# Fitting a nanobody to a helix-turn-helix protein

The target is a helix-turn-helix protein, or possibly one domain of it: MLNRALFKAELVKNGYTFKSMANEIGISERTFSTRVKTGDFGSSEIDIMVDRLHIKDPRPVFFAQLVT

The starting binder is a 118-residue nanobody: EVQLVESGGGLVQPGGSLRLSCAASGYTLSRAAMGWYRQAPGKGREFVAAILTPRLIEYADSVKGRFTISRDNSKNTVYLQMNSLRAEDTAVYYCAAAIRGLGAEPYWGQGTQVTVSS

Co-folded model of the target and the binder:
């Protein structure tokens, strides 16, 4: 489950827009917007974003249901 | 329906090893984030380890260097290799599966007891 508010905050903190991050992970901005709405990013897309956003614990952002 | 069944728990002396297994049915684990959690008597459930994507593996600080999570997709099974066990590792260990794009709650197994005692 994607935490959209936290995800958007990570983009801003690291100087990304939806357009520039979509380009980074190799999808269109339209597809990226759909991914944000559904929370259904692919594993390779998450891998790239965790690296580019310097995320140390991916669970709160991308896997919120696994946070206890 | 998704079912997770843990096995491999037992009684072991300090410094010993156990390997836990979590076999899944009703869903292909390769498409889920998989984790191990534990709960000691009178305490809350605590994170142990997770495979979040094929490249993203996380461990709790208390188990780093001693525990290894792995997955065998051909057997639809996740493992937790526990080495150098300590008394504080005594707990019921639970397997969890989180499927992207689904509801807020993960699927949980029934748990398997690990007891570390001299």
């Amino acid at each position: 489950m994607l935490n959209r508010a936290l995800f958007k905050a990570e983009l801003v903190k690291n100087g990304y827009t939806f357009k520039s991050m979509a380009n980074e992970i190799g999808i269109s901005e339209r597809t990226f917007s759909t991914r944000v709405k559904t929370g259904d990013f692919g594993s390779s897309e998450i891998d790239i974003m965790v690296d580019r956003l310097h995320i140390k614990d991916p669970r709160p952002v991308f896997f919120a249901q696994l946070v206890t | 329906e998704v079912q997770l069944v843990e096995s491999g728990g037992g009684l072991v002396q300090p410094g010993g090893s156990l390997r836990l297994s979590c076999a899944a049915s009703g869903y292909t684990l390769s498409r889920a984030a998989m984790g191990w959690y534990r709960q000691a008597p009178g305490k809350g459930r605590e994170f142990v380890a997770a495979i979040l994507t094929p490249r993203l593996i996380e461990y709790a600080d208390s188990v780093k260097g001693r525990f290894t999570i792995s997955r065998d997709n051909s057997k639809n099974t996740v493992y937790l290799q526990m080495n150098s066990l300590r008394a504080e590792d005594t707990a019921v260990y639970y397997c969890a599966a989180a499927i992207r794009g689904l509801g807020a709650e993960p699927y949980w197994g029934q748990g398997t007891q690990v007891t570390v005692s001299s």

Residues are numbered sequentially along each chain, not by an antibody scheme. Every structure and outcome here is a model's prediction, not an experimental result.

The target's site has a largely nonpolar stretch, including Ile46, Val50, Pro58, Phe63 and Leu66, alongside Ser43, Gln65 and the acids Asp40, Asp47 and Asp57. The nanobody's second binding loop, CDR2, meets the helix running through target Ser43, Asp47 and Val50, and also reaches Pro58, Arg59 and Phe63. The third loop, CDR3, touches target Met1, Phe41, Ser43, Gln65 and Leu66. CDR1 and the framework add further contacts.

## 1. Glu58Val

Binder Glu58, in CDR2, rests against target Pro58, with its negative charge near that of target Asp57. If Glu58Val is applied, predicted binding goes up, and the swap is carried forward.

Valine keeps the proline contact. The gain plausibly comes from removing charge repulsion and placing a compact nonpolar group beside the proline ring.

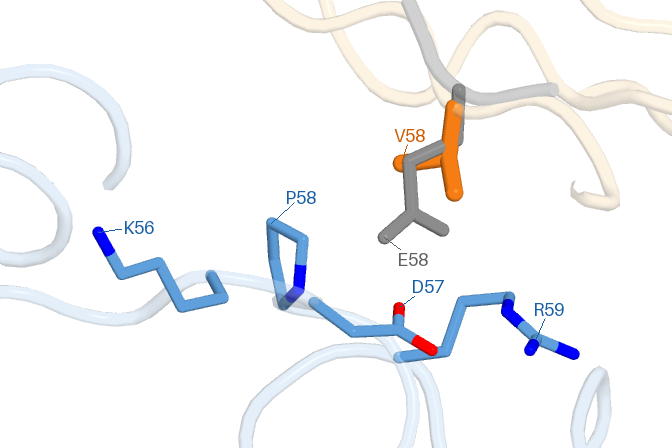
Glu58Val, with the old side chain in gray, the new one in orange, and target Lys56, Asp57, Pro58 and Arg59 in blue. Only one of the repeated predictions is pictured each time, with dashes for its possible hydrogen bonds; the text counts only contacts that most of the models share.

## 2. Thr53Ser

Binder Thr53, in CDR2, hydrogen-bonds to target Asp47 and lies against target Ser43 and Ile46. Variant Thr53Ser is predicted to be strongly affinity-lowering relative to the best design so far.

Serine retains the hydrogen bond but loses the packing. It differs from threonine by only a methyl group, which suggests that this methyl helps seat the loop on the helix.

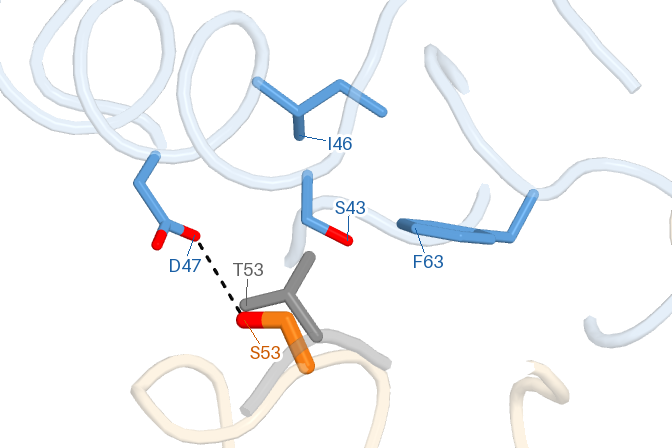
Thr53Ser with target Ser43, Ile46, Asp47 and Phe63.

## 3. Leu56Tyr

Binder Leu56, also in CDR2, contacts target Asp47 and Val50. Introducing Leu56Tyr is expected to lower binding sharply.

Tyrosine keeps those contacts and reaches target Pro58, while binder Thr53 trades its contact with target Ser43 for one with Phe63. The bulky ring may disturb how the loop sits.

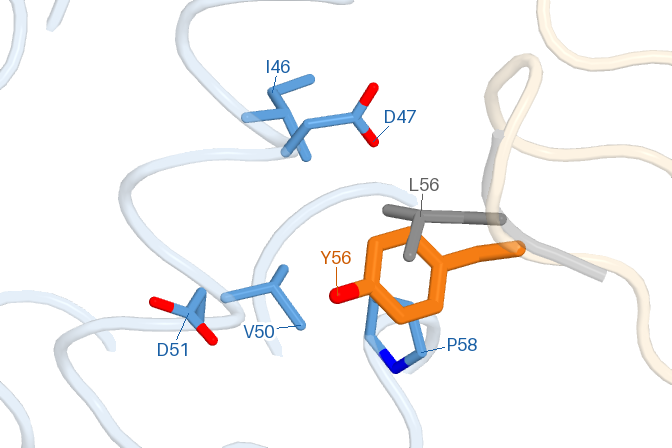
Leu56Tyr beside target Asp47, Val50 and Pro58.

## 4. Gly103Ser

Binder Gly103, in CDR3, only grazes target Met1. If Gly103Ser is applied, computed binding stays about flat, and glycine is retained.

Serine finds no lasting partner on the target, so its hydroxyl probably has little to contribute.

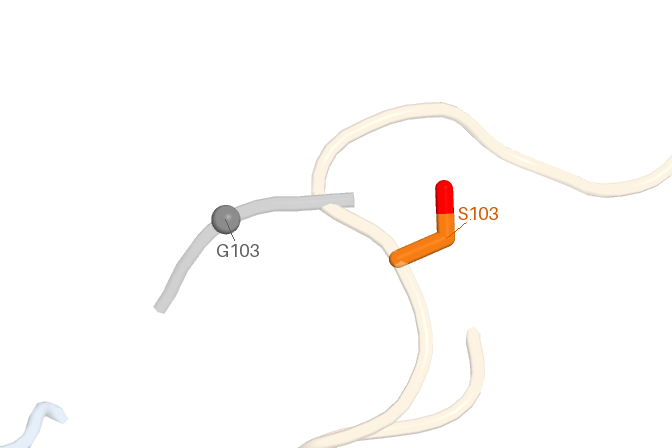
Gly103Ser, with the old binder laid onto the new pose and no target residue near enough to draw.

## 5. Ala98Asp

Binder Ala98, in CDR3, sits against target Gln65 and Leu66. Variant Ala98Asp is modelled as severely affinity-lowering.

The complex can no longer be placed reliably, leaving its contacts unknown. A reasonable inference is that a larger, charged group fits poorly where a methyl meets the target's leucine.

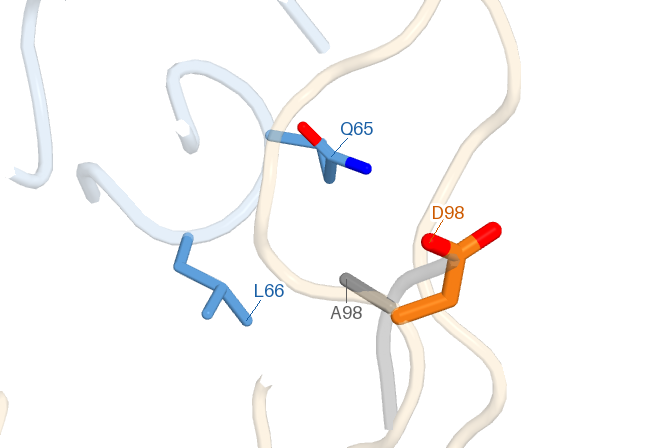
Ala98Asp laid onto the earlier design's pose, with target Gln65 and Leu66.

## 6. Leu102His

Binder Leu102, in CDR3, touches target Thr38 and Gly39 and shares a backbone hydrogen bond with that threonine. Introducing Leu102His raises predicted binding, so it joins Glu58Val in the best design so far.

Histidine makes no persistent contact with the target. The contacts therefore do not explain this gain.

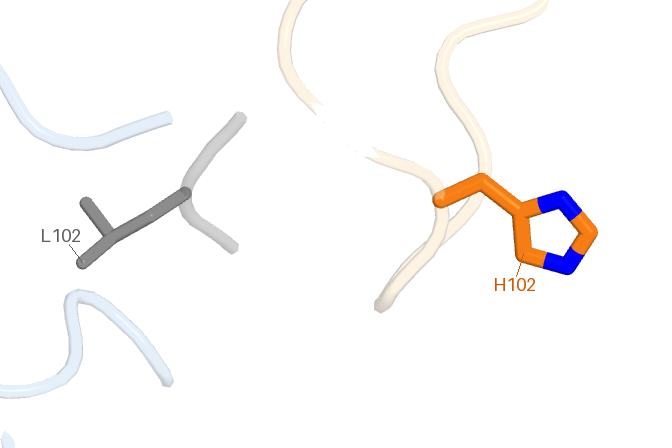
Leu102His, with the old binder laid onto the new pose and no target residue within drawing range.

## 7. Leu56Arg

This swap puts a positive charge in place of binder Leu56, which lies against target Asp47 and Val50. If Leu56Arg is applied, modelled binding goes down.

Arginine forms salt bridges with target Asp47 and Asp51, hydrogen-bonds to the Asp47 backbone and still touches Val50. Charged groups must shed water to pair, and these pairings apparently fail to make up for leucine's compact nonpolar fit.

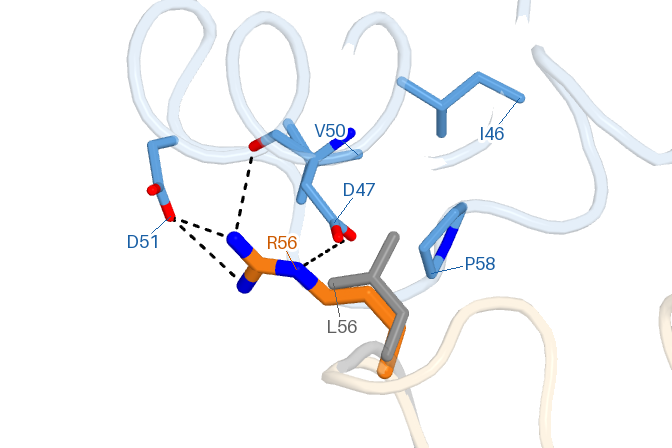
Leu56Arg with target Asp47, Val50 and Asp51.

## 8. Leu56Met

Here binder Leu56, on target Asp47 and Val50, gives way to an unbranched nonpolar side chain. Variant Leu56Met is computed to be strongly affinity-lowering.

Methionine keeps both neighbours and adds target Ile46 and Pro58, so contacts alone do not account for the loss. The position seems to prefer leucine's shorter, branched shape, and the more flexible methionine may cost more to hold still.

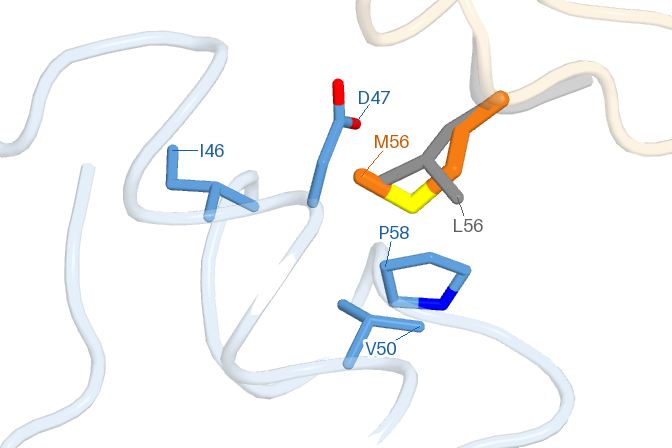
Leu56Met among target Ile46, Asp47, Val50 and Pro58.

## 9. Pro106Val

In the best design so far, binder Pro106 of CDR3 only brushes target Gln65 and Leu66. Introducing Pro106Val is predicted to raise binding, and the swap is kept.

Valine settles against both residues, and the backbone of binder Gly103 gains a hydrogen bond to target Gln65. Binder Arg100 exchanges a salt bridge with target Asp40 for a bond to its backbone, and nears the like charge of target Arg35. Closer packing, perhaps helped by releasing proline's backbone constraint, is the likely benefit.

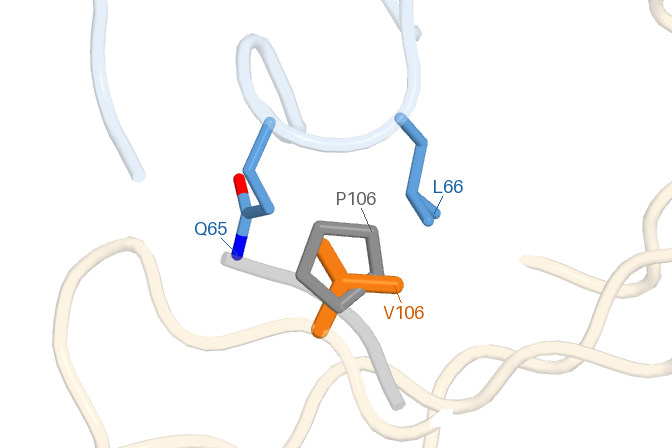
Pro106Val beside target Gln65 and Leu66.

## 10. Gly101Thr

Binder Gly101, in CDR3, hydrogen-bonds through its backbone to target Asp40. If Gly101Thr is applied, expected binding stays roughly level, and the swap is not adopted.

Threonine holds no stable target contact. Binder Arg100 loses its bond to the target's Asp40 backbone but escapes target Arg35, while the backbone of binder Arg45 gains a bond to target Thr68. These changes may offset one another.

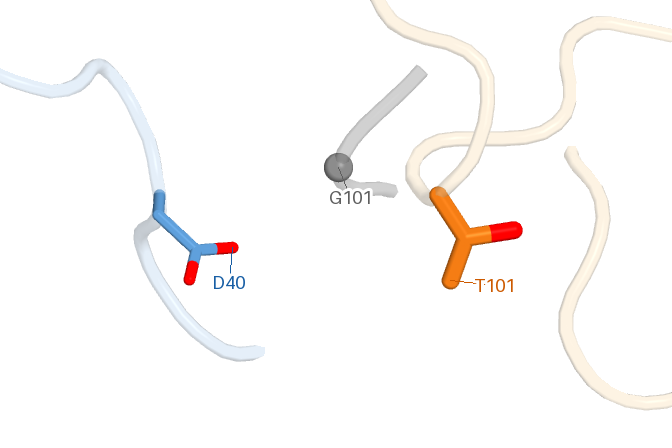
Gly101Thr with target Asp40.

## 11. Arg100Phe

Binder Arg100, in CDR3, leans on target Asp40 and bonds to its backbone, close to the positive target Arg35. Variant Arg100Phe is predicted to be affinity-preserving, and arginine stays.

Phenylalanine meets target Phe63 instead. Aromatic contact and relief from repulsion may roughly repay the lost polar interaction.

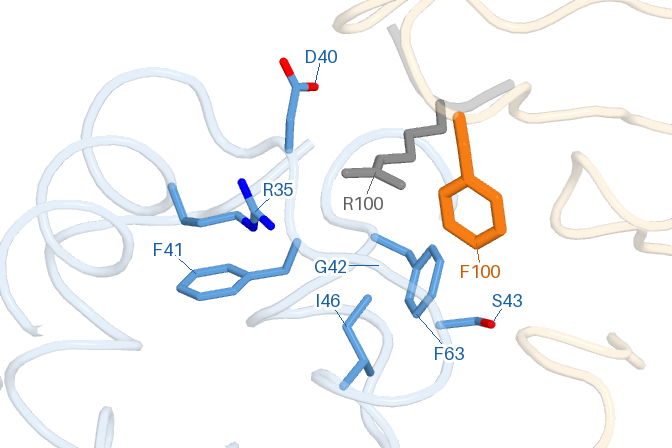
Arg100Phe with target Arg35, Asp40 and Phe63.

## 12. Arg100Tyr

The same binder arginine, next to target Asp40 and Arg35, now becomes a ring bearing a hydroxyl. Introducing Arg100Tyr leaves modelled binding essentially intact, and the best design so far is unchanged.

Tyrosine rests on target Ser43 and Phe63. The position appears to accept different contacts of similar worth.

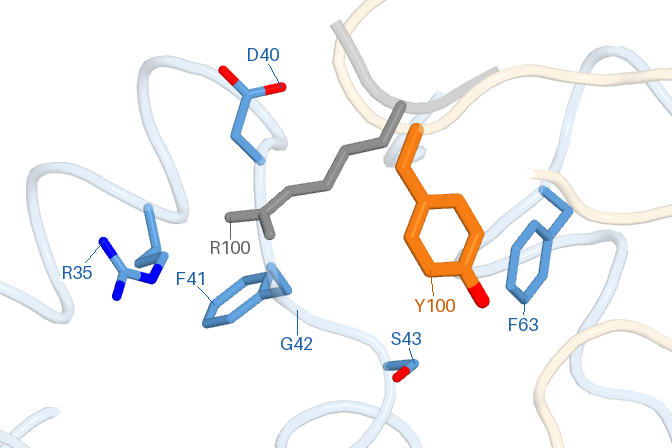
Arg100Tyr with target Arg35, Asp40, Ser43 and Phe63.

## 13. Thr53Ala

Binder Thr53 now touches target Ser43 and hydrogen-bonds to target Asp47. If Thr53Ala is applied, predicted binding goes down steeply.

Alanine has no hydroxyl for that bond and scarcely reaches the serine, and binder Arg55 also loses contact with target Asp47. Together with Thr53Ser, this suggests that the site needs threonine's whole branched side chain.

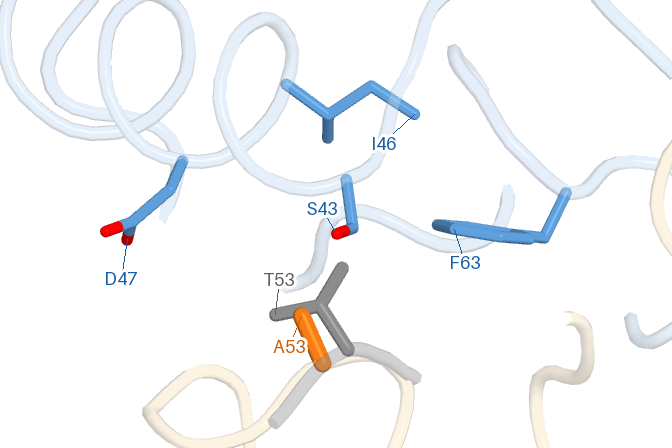
Thr53Ala with target Ser43, Ile46, Asp47 and Phe63.

## 14. Leu52Tyr

Binder Leu52, in CDR2, nestles among target Pro58, Arg59 and Phe63. Variant Leu52Tyr is modelled as greatly affinity-lowering.

No dependable arrangement of the complex emerges. Tyrosine's long, rigid ring may simply be too large for the space that leucine fills.

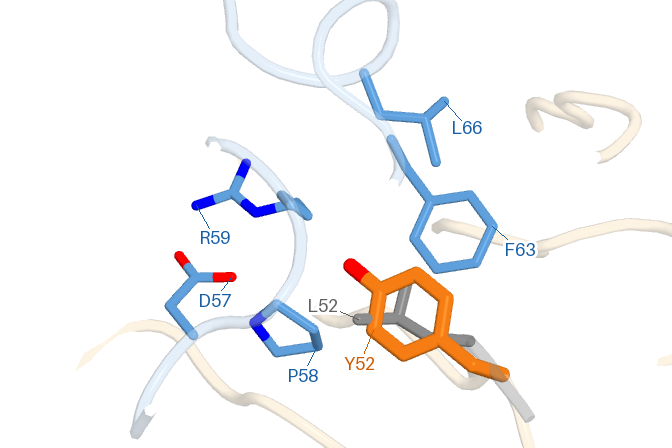
Leu52Tyr with target Pro58, Arg59 and Phe63.

## 15. Val58Asn

Binder Val58 at this stage makes only glancing contact with target Lys56, Asp57 and Pro58. Introducing Val58Asn lowers computed binding.

Asparagine skims target Lys56, Asp57 and Arg59, and no longer touches the proline. Since it too is uncharged, removing glutamate's charge is probably only part of valine's advantage. Nonpolar character or branching may also count.

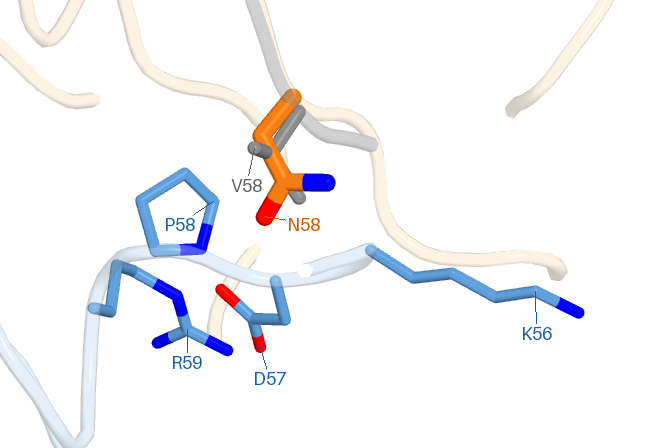
Val58Asn beside target Lys56, Asp57, Pro58 and Arg59.

## 16. Leu52Thr

A shorter, branched side chain replaces binder Leu52 against target Pro58, Arg59 and Phe63. If Leu52Thr is applied, binding is expected to fall a long way.

Threonine keeps the proline and phenylalanine contacts but misses target Arg59. In CDR3, binder Val106 loses target Leu66, and binder Arg100 loses its bond to target Asp40. Underfilling this spot may unsettle the wider interface.

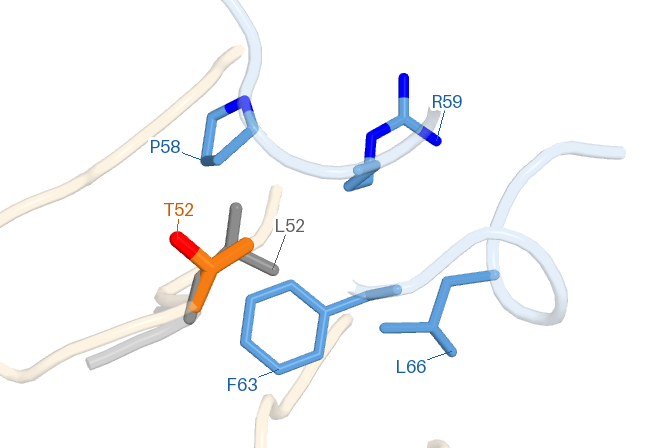
Leu52Thr with target Pro58, Arg59, Phe63 and Leu66.

## 17. Leu52Ser

This design puts a small polar residue where binder Leu52 meets target Pro58, Arg59 and Phe63. Variant Leu52Ser is predicted to be strongly affinity-lowering.

The binder's placement is too uncertain to read contacts from. With larger and smaller replacements all faring badly, leucine's size and nonpolar surface probably suit this spot closely.

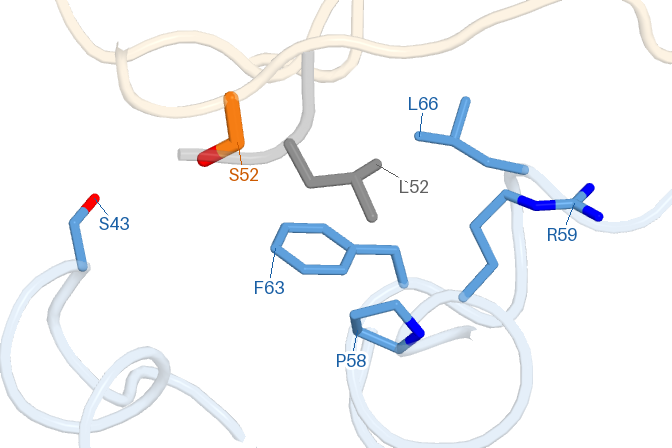
Leu52Ser laid onto the earlier design's pose, with target Pro58, Arg59 and Phe63.

## 18. Ala98Trp

Binder Ala98, against target Gln65 and Leu66, is exchanged for the largest aromatic residue. Introducing Ala98Trp lowers predicted binding by a wide margin.

Tryptophan keeps both contacts and adds target Phe63, while binder Arg100 gains a bond to the backbone of target Phe41. These additions do not explain the loss, but alongside Ala98Asp the result suggests that the position needs a small side chain.

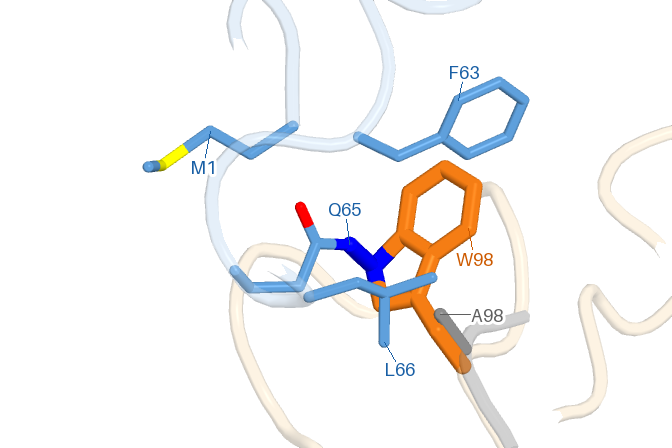
Ala98Trp with target Met1, Phe63, Gln65 and Leu66.

## 19. Gly101Arg

Binder Gly101, whose backbone bonds to target Asp40, receives a long, positive side chain. If Gly101Arg is applied, modelled binding stays about flat, and glycine remains.

Arginine makes a backbone hydrogen bond with target Met1, bonds to target Ser43 and touches target Phe63. Meanwhile binder Ala104 loses target Met1, and binder Arg100 loses both its bond to target Asp40 and its proximity to target Arg35. Gains and losses plausibly cancel.

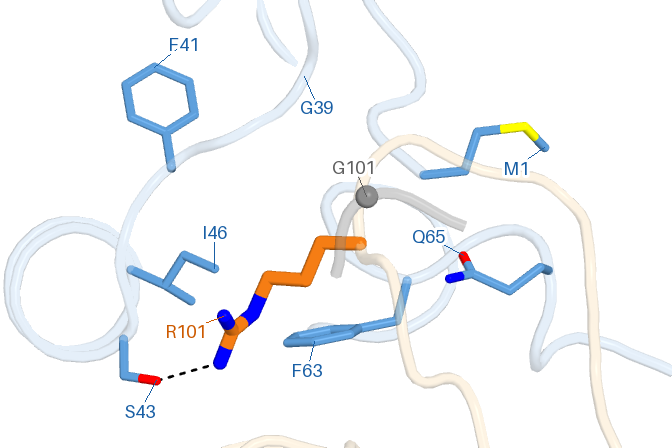
Gly101Arg, with the old binder laid onto the new pose, near target Met1, Ser43 and Phe63.

## What this target wants from a binder

The best design overall carries Glu58Val/Leu102His/Pro106Val and is predicted to bind far better than the starting nanobody, with a confidently modelled interface.

Its sequence is: EVQLVESGGGLVQPGGSLRLSCAASGYTLSRAAMGWYRQAPGKGREFVAAILTPRLIVYADSVKGRFTISRDNSKNTVYLQMNSLRAEDTAVYYCAAAIRGHGAEVYWGQGTQVTVSS

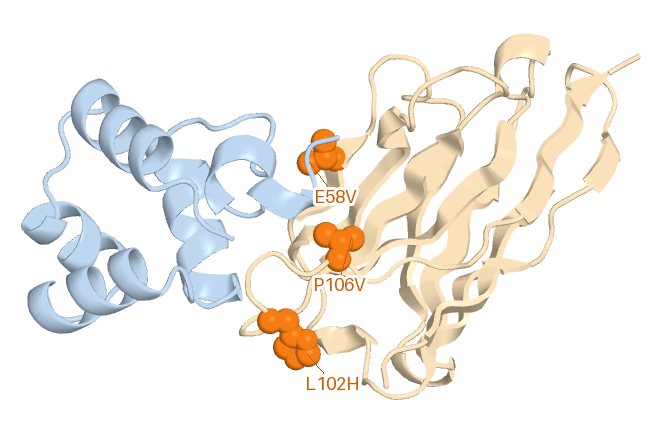
The whole final complex, with the target in pale blue, the binder in pale orange and the side chains of Glu58Val/Leu102His/Pro106Val as orange spheres.

The predictions favor a closely fitted core of binder residues. Leucine at 52 suits target Pro58, Arg59 and Phe63, threonine at 53 suits target Ser43 and Asp47, leucine at 56 suits target Val50, and a small alanine at 98 suits target Gln65 and Leu66. Binder Ala33, Tyr37, Phe47, Arg55 and Ala104 also make contact, but their preferences are untested.

Around that core, the predictions favor compact, nonpolar valine at binder position 58, near target Asp57 and Pro58, and at 106, against target Gln65 and Leu66. They also prefer histidine to leucine at binder position 102, for no evident reason. Binder positions 100, 101 and 103 tolerate the swaps tried without clear benefit.

The predictions argue against trimming binder positions 52 and 53, adding bulk at 52, 56 or 98, and placing an acid at 58 or 98. Extra contacts in the core, even salt bridges, appear to be no substitute for a side chain whose size and shape fit.